Q: What is the target, and where does the binder sit?

A: It is bacterial 50S ribosomal protein L30, part of the large ribosomal subunit. The site spans a helix, neighboring strands and loops. All structures and outcomes here are predictions from modeled complexes, not measurements.

Q: The target sequence is: MLRIELFRSVIGQHPRNRKTVAALGLRKPHHVLEKEDTPSIRGMIHNVAHMLIVTDLTSGEVIVDARKIKRRTLTRDHKPPETH

The starting nanobody, numbered sequentially along its chain, is: QVQLQESGGGLVQAGDSLRLSCTTSGSTSDILTMGWFRQAPGEEREFGASISLDGDTKYADSVKGRFTISRDNAKNTVYLQMNSLKAEDTAVYYCAASRYYTTRTASWYDYWGQGTQVTVSS

Structure prediction before any mutation:
Amino acid sequence: MLRIELFRSVIGQHPRNRKTVAALGLRKPHHVLEKEDTPSIRGMIHNVAHMLIVTDLTSGEVIVDARKIKRRTLTRDHKPPETH
Amino acid sequence: QVQLQESGGGLVQAGDSLRLSCTTSGSTSDILTMGWFRQAPGEEREFGASISLDGDTKYADSVKGRFTISRDNAKNTVYLQMNSLKAEDTAVYYCAASRYYTTRTASWYDYWGQGTQVTVSS
């Protein structure tokens, strides 16, 4: 069982990321839910990890913390090479 | 696909130091955490240390103060500096990579190396 908190607003996020957050069942910032620990749930968490705080309820360990992940830019790559 | 290659293992005496290296290659853009685990014969794989992309580190209590994990992003290499080695540190040491930011739990690591043997004689 995983405890999943939406830490960041979906506003301004890429549509792909908004769809993934919605597929997890998360609707607004600070919304919290529990999900089974399955490969598909882990894949969705990975794709939007920069927006989540996730706790593995079996161990009590926080395994995803959006506050510790550098925000990916929206430049198609994580760094724009020539924006000067 | 991510490939991990450990190196630096060997036979040393108690009190010696040893540095392990782990080089990553392949599609590494999704990797947020690198870690070292170890497994003695007949035992379960045990967390040793981890380092996140931001440089945040975690250590098992049994190695804290003796082991230091570090990262050279330019070389795609993670190091485990092991000081004041003890016979109980004898194990196969595995490098592992995770698409999750921080974790001590082996099941959250997606990619694993083949392991390198560290043997500490007393």

How do they meet?

A: Mostly through the binder's CDR3, which lies against the target's helix residues Arg42 and His46 and strand residues Glu61 and Ile63. Each candidate is compared with the template, the best design so far.

Q: Where does a candidate with Y100E, T103I and W108N land relative to the template?

A: Far below it in the predictions. Binder Tyr100 and Trp108 pack around the target's Arg42, while Thr103 hydrogen-bonds to target Glu61. Without both rings and that hydroxyl, no reliable pose emerges, though the blame cannot be divided.

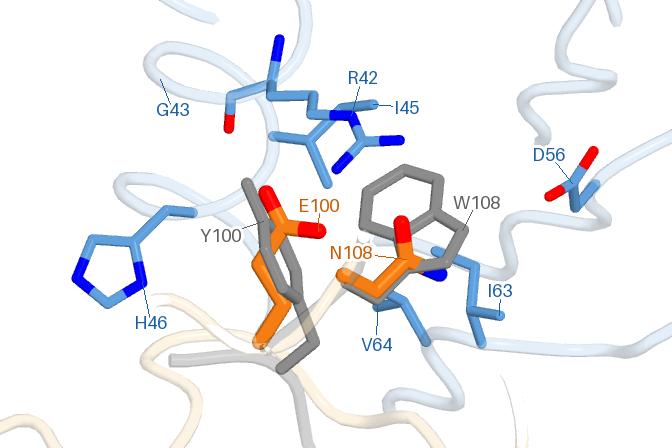
Y100E and W108N overlaid on the earlier pose near Arg42, His46 and Ile63, with old side chains gray, new ones orange and target residues blue. Each close-up shows one of several predicted models, with close polar atoms joined by dashes; the text counts only contacts that most of the models share.

Q: Do L32F, Y100F and Y101D damage the interface?

A: No, predicted binding improves greatly, and this becomes the template. The pose shifts, with binder Phe100 packing against target Arg42, His46, Ile63 and Val64. Where Tyr101 rested on target Lys68 and Ile69, Asp101 forms a salt bridge to Lys68 and pairs its backbone with Ile63. Phe32 in CDR1 only grazes the target. Charge pairing plausibly helps, but no substitution is isolated.

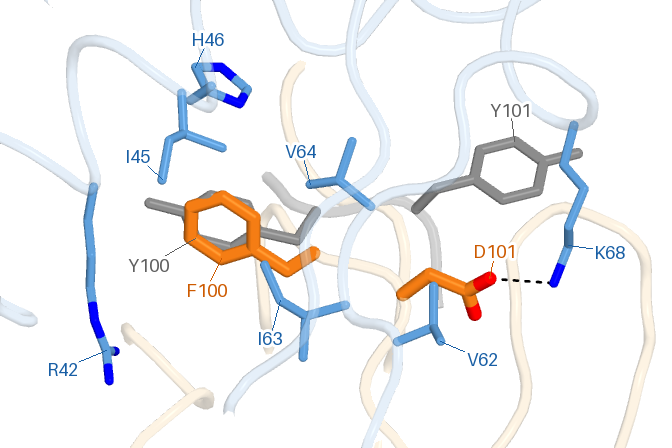
Y100F and Y101D with target Arg42, His46, Ile63 and Lys68.

Q: Is binding better after S29Q, F100Y and S107K, or not?

A: Not better; it is predicted to be worse. Binder Tyr100 lacks phenylalanine's packing on target Arg42 and His46. Lys107 gains salt bridges to target Asp37 and Asp56 but loses serine's backbone hydrogen bond to Arg42, and position 29 stays unengaged. The new charge pairs apparently cannot offset a looser hold on the helix.

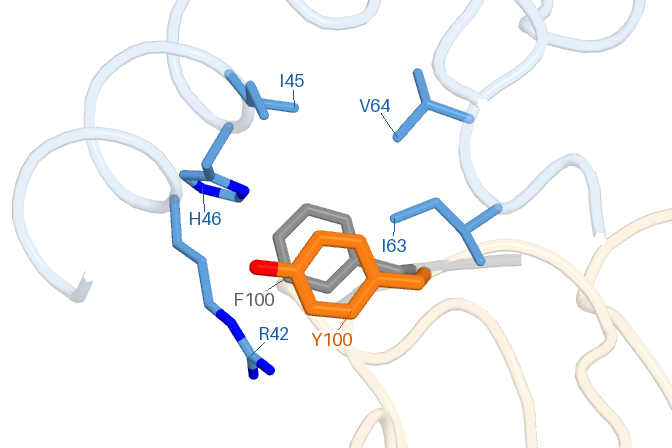
F100Y beside target Arg42, His46, Ile63 and Val64.

Q: Do R99H and T105Y bring about stronger binding?

A: No, modeled binding weakens sharply. In CDR3, Arg99 lies against target His46 and Thr105 hydrogen-bonds to target Glu61. With rings at both positions, no dependable pose is found, and either could be responsible.

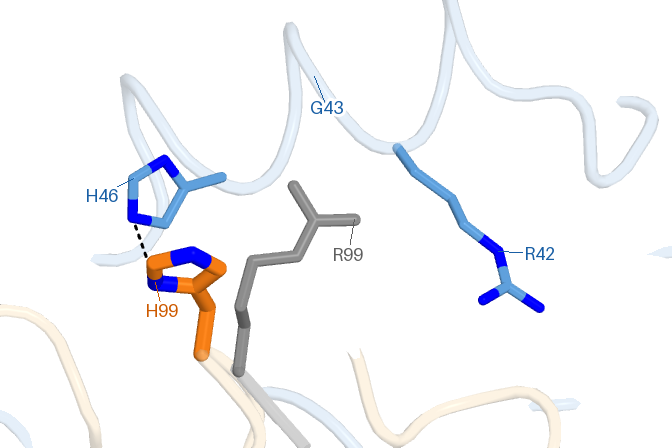
R99H near target Arg42 and His46.

Q: Would D30P, F32Y and T105I make the binder worse or better?

A: Much worse, by prediction, with no settled pose. In CDR1, Asp30 touches target His46 and Phe32 brushes Ile69. Proline may constrain that loop, and isoleucine cannot reproduce Thr105's hydrogen bond to target Glu61.

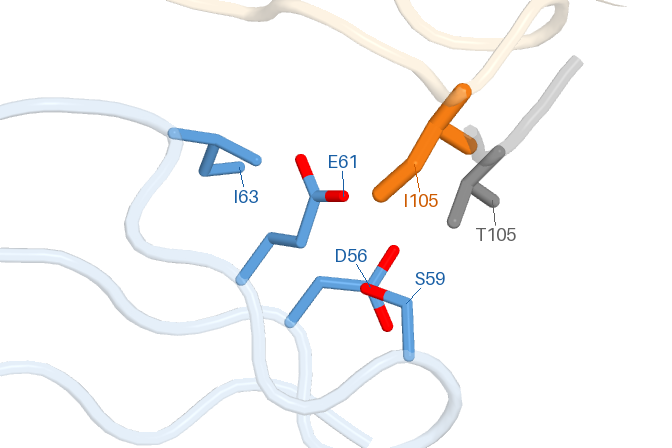
T105I near target Asp56, Ser59 and Glu61.

Q: I need a binder at least as good as the template. Does F100S clear that bar?

A: No, it is predicted to fall far short. This lone substitution removes the binder's ring between the target's helix and strand, and the pose becomes uncertain. Serine is probably too small and polar to cover Ile63 and Val64.

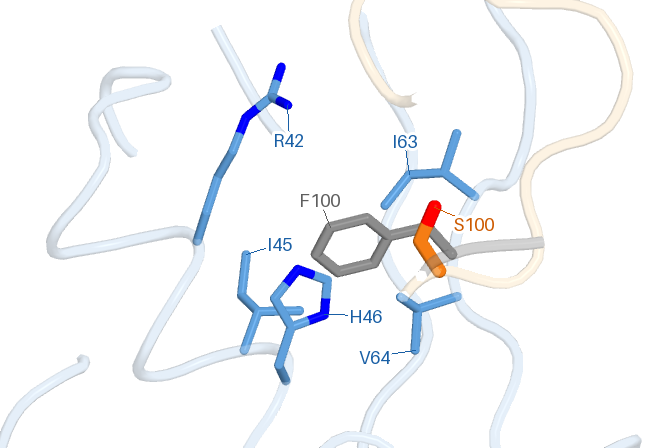
F100S with target Arg42, His46, Ile63 and Val64.

Q: Where does D54W land?

A: Above the template in the predictions, so it takes over. In CDR2, Asp54 hardly reaches target Lys68, whereas tryptophan packs against it and hydrogen-bonds to its backbone. A broad ring suits lysine's long hydrocarbon stem. The pose also shifts, adding salt bridges from binder Asp56 to Lys68 and from binder Lys58 and Arg104 to target Glu61.

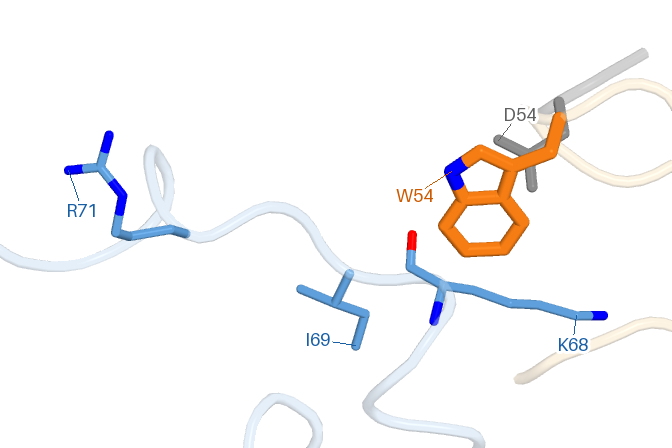
D54W beside target Lys68, Ile69 and Arg71.

Q: Does R99L damage the interface?

A: Yes, computed binding suffers badly. Leucine still touches target His46, but the binder shifts and loses salt bridges from its Asp56 and Asp101 to target Lys68, and from its Lys58 to target Glu61. Arg99 may therefore help position the whole binder.

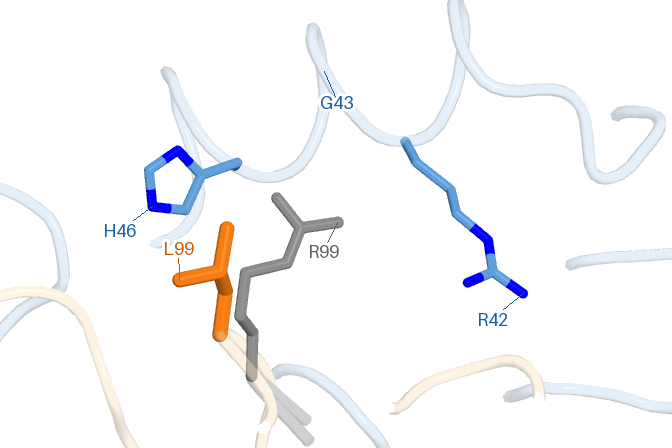
R99L near target Arg42 and His46.

Q: Is binding better after D56I, R99N and T103V?

A: No, it is predicted to be far worse, without a credible pose. Isoleucine cannot keep binder Asp56's salt bridge to target Lys68, nor valine Thr103's hydrogen bond to target Glu61. Arg99, on target His46, is also replaced, so there are several possible causes.

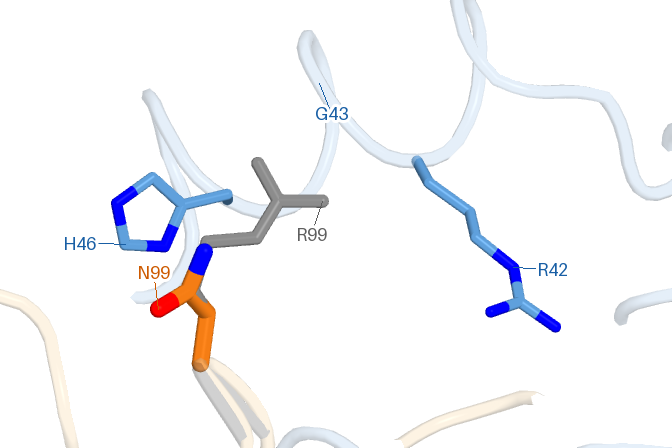
R99N overlaid on the earlier pose near target Arg42 and His46.

Q: Does R99Q strengthen binding?

A: No, expected binding drops steeply. Glutamine keeps the contact with target His46, and although the pose moves, the contacts do not explain the loss. Since leucine also fares badly, arginine's length or charge may be what matters.

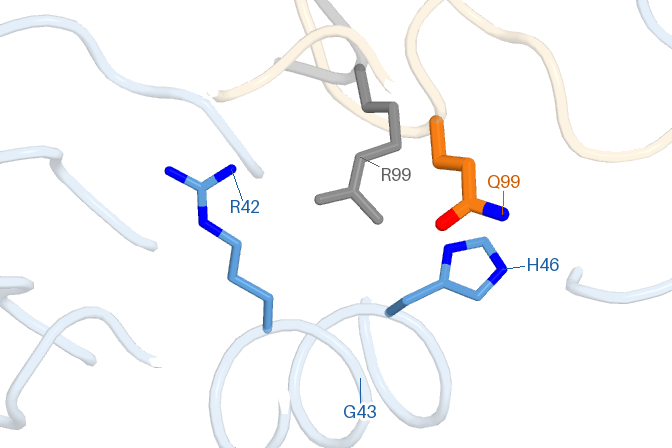
R99Q beside target Arg42 and His46.

Q: Would D56N, K58R and R104L make things worse or better?

A: Much worse, the predictions say. Binder Asn56 loses the salt bridge to target Lys68, and Arg58, though still positive, no longer reaches target Glu61. Leu104 retains only a backbone hydrogen bond to Glu61. New hydrogen bonds from binder Thr102 and Thr103 seem a poor exchange for those charge pairs.

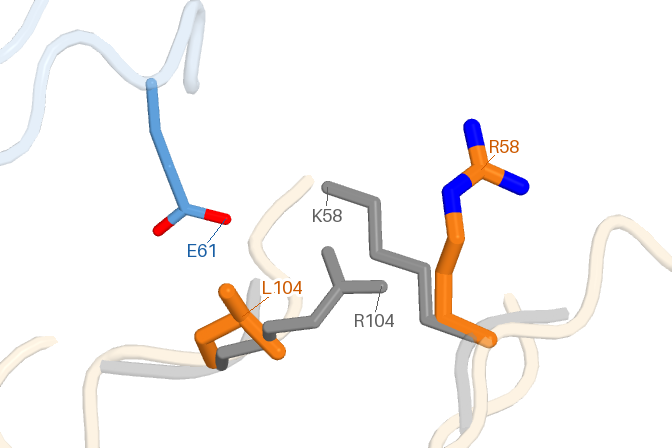
R104L and K58R near target Glu61, with the old binder overlaid on the new pose.

Q: Does a candidate with W54D and D101Y at least match the template?

A: No, it is predicted to fall well short. Both reversions loosen the hold on target Lys68: binder Asp54 scarcely touches it, and Tyr101 rests on target Ile69, giving up the salt bridge and the backbone pairing with Ile63.

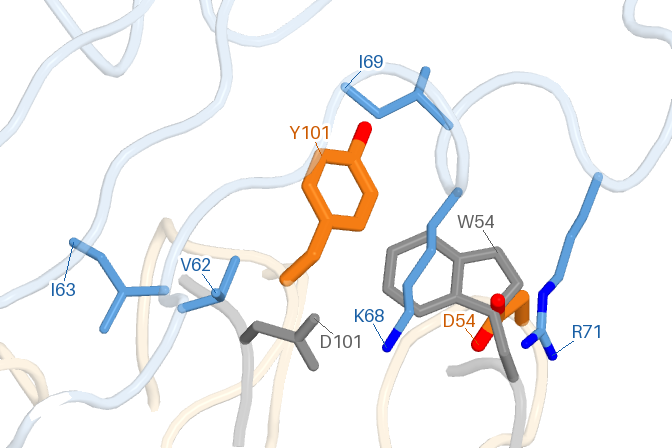
D101Y and W54D around target Ile63, Lys68 and Ile69.

Q: Where does W54D land when paired with F100Y?

A: Far below the template, as modeled. Tryptophan's packing on target Lys68 disappears. Binder Tyr100 hydrogen-bonds to the backbone of target Arg42 instead of packing against it, and binder Arg104 loses its salt bridge to target Glu61. Tyrosine may add to the cost, but its share is unclear.

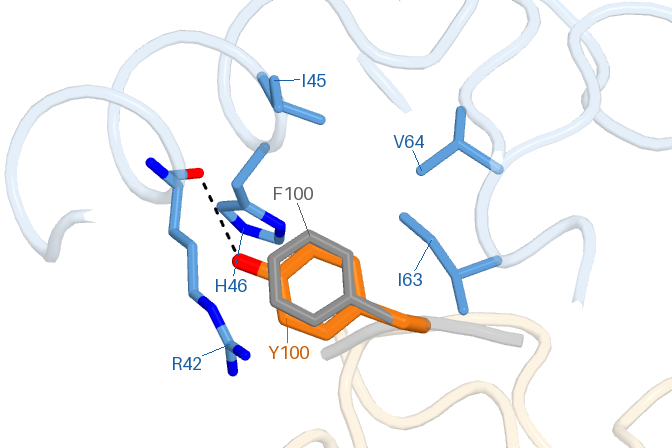
F100Y among target Arg42, His46, Ile63 and Val64.

Q: Do T102N and T105R damage the interface?

A: No, they are predicted to benefit binding, and this is the new template. Binder Arg105 trades threonine's hydrogen bond to target Glu61 for a salt bridge to target Asp56 and packing on target Thr58 and Ser59, despite nearing the positive Arg42. The pose shifts, but position 102 remains marginal, so arginine is the likelier contributor.

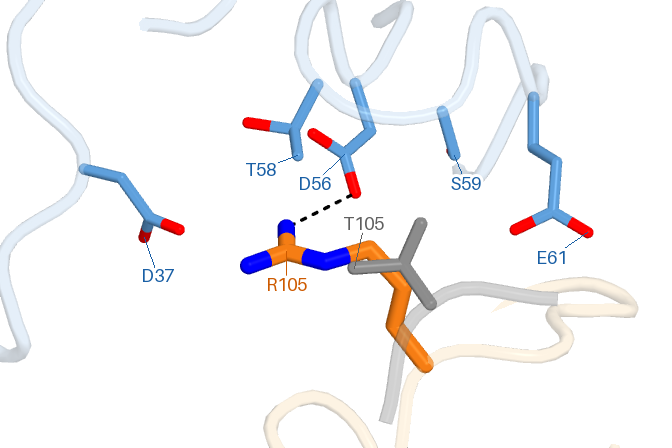
T105R with target Asp56, Thr58, Ser59 and Glu61.

Q: Is binding better after D101Y alone?

A: No, it is computed to be much worse. Binder Tyr101 keeps the backbone pairing with target Ile63 and packs on Ile63 and Lys68, but cannot form the salt bridge. That points to the negative charge as aspartate's main contribution.

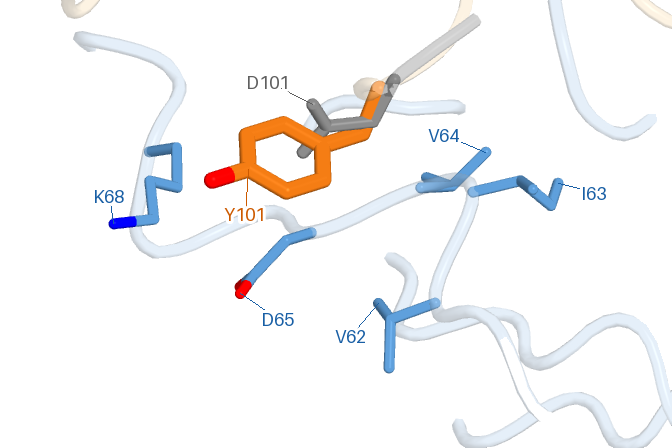
D101Y beside target Ile63 and Lys68.

Q: Does L53R bring about stronger binding?

A: No, predicted binding roughly matches the template, which stays. In CDR2, Leu53 touches target Pro80, while arginine finds no lasting partner. That loop contact appears dispensable.

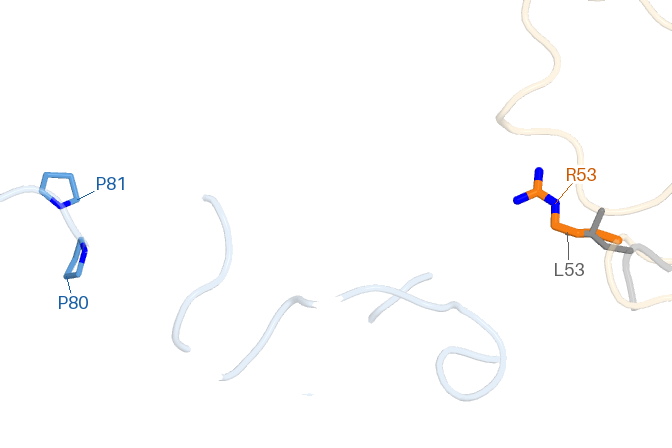
L53R near target Pro80 and Pro81.

Q: Would A106S make the binder worse or better?

A: Neither, according to the predictions. Although it lies in CDR3, position 106 makes no steady target contact as alanine or serine, so the added hydroxyl seems to have little to offer.

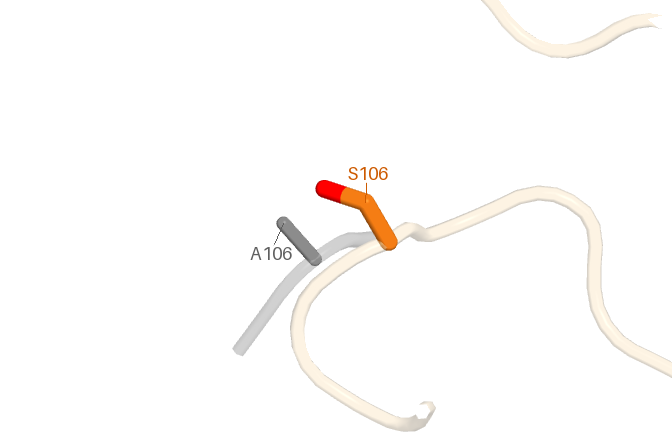
A106S, with no target residue close enough to draw.

Q: Does T33S with L53R clear the template's bar?

A: Yes, it is predicted to match it, without replacing it. Position 33 in CDR1 stays off the target. Binder Arg53 here touches target Thr83 and His84 rather than Pro80, apparently an even trade.

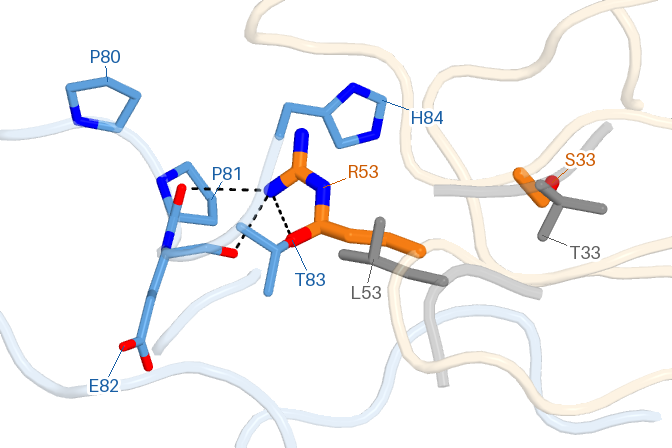
L53R and T33S near target Pro80, Thr83 and His84.

Q: Where does M34R land?

A: On par with the template in the modeling. Neither methionine nor arginine at this CDR1 position engages the target steadily, which probably explains the tolerance.

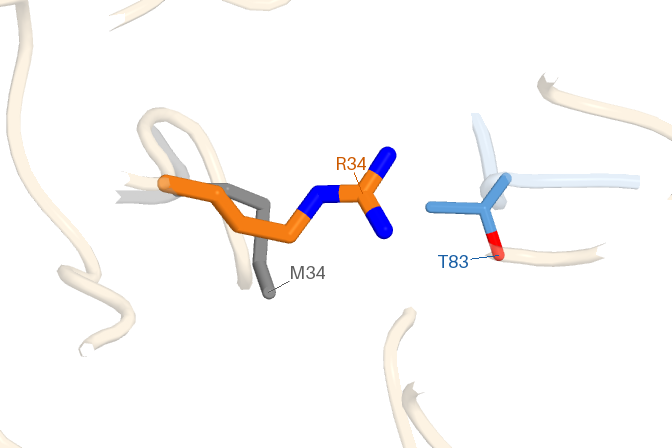
M34R with target Thr83.

Q: Which design is best overall?

A: The template carrying L32F, D54W, Y100F, Y101D, T102N and T105R. It is predicted to bind far better than the start, with a confidently modeled interface.

Its sequence is: QVQLQESGGGLVQAGDSLRLSCTTSGSTSDIFTMGWFRQAPGEEREFGASISLWGDTKYADSVKGRFTISRDNAKNTVYLQMNSLKAEDTAVYYCAASRFDNTRRASWYDYWGQGTQVTVSS

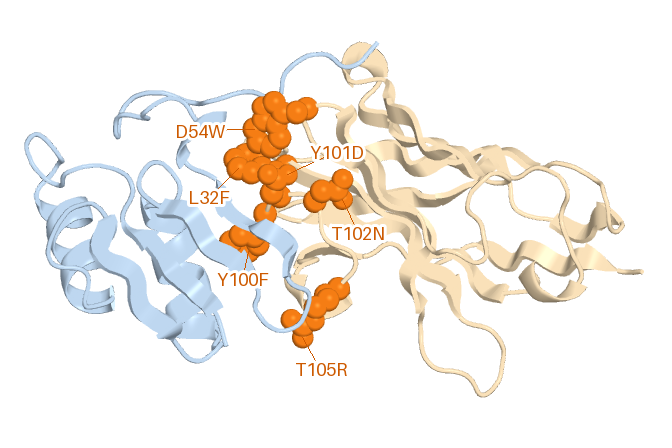
The final complex, with the target pale blue, the binder pale orange and side chains that differ from the start as orange spheres.

Q: What does this target want from a binder?

A: The predictions favor an aromatic core bordered by matched charges. The core has binder Phe100 between the target's helix and strand, alongside Trp108, which covers target Leu2, Arg42 and Ile63. Target Lys68 suits a negative side chain at binder position 101 and a broad ring at 54. The target's acidic Glu61 and Asp56 suit binder Lys58, Arg104 and Arg105, plus Thr103's hydroxyl, though these are only varied in combinations.

The predictions argue against replacing binder Arg99, putting a small polar residue at 100, or trading salt bridges for uncharged contacts. Binder positions 33, 34, 53 and 106 tolerate the substitutions tried, with no predicted gain.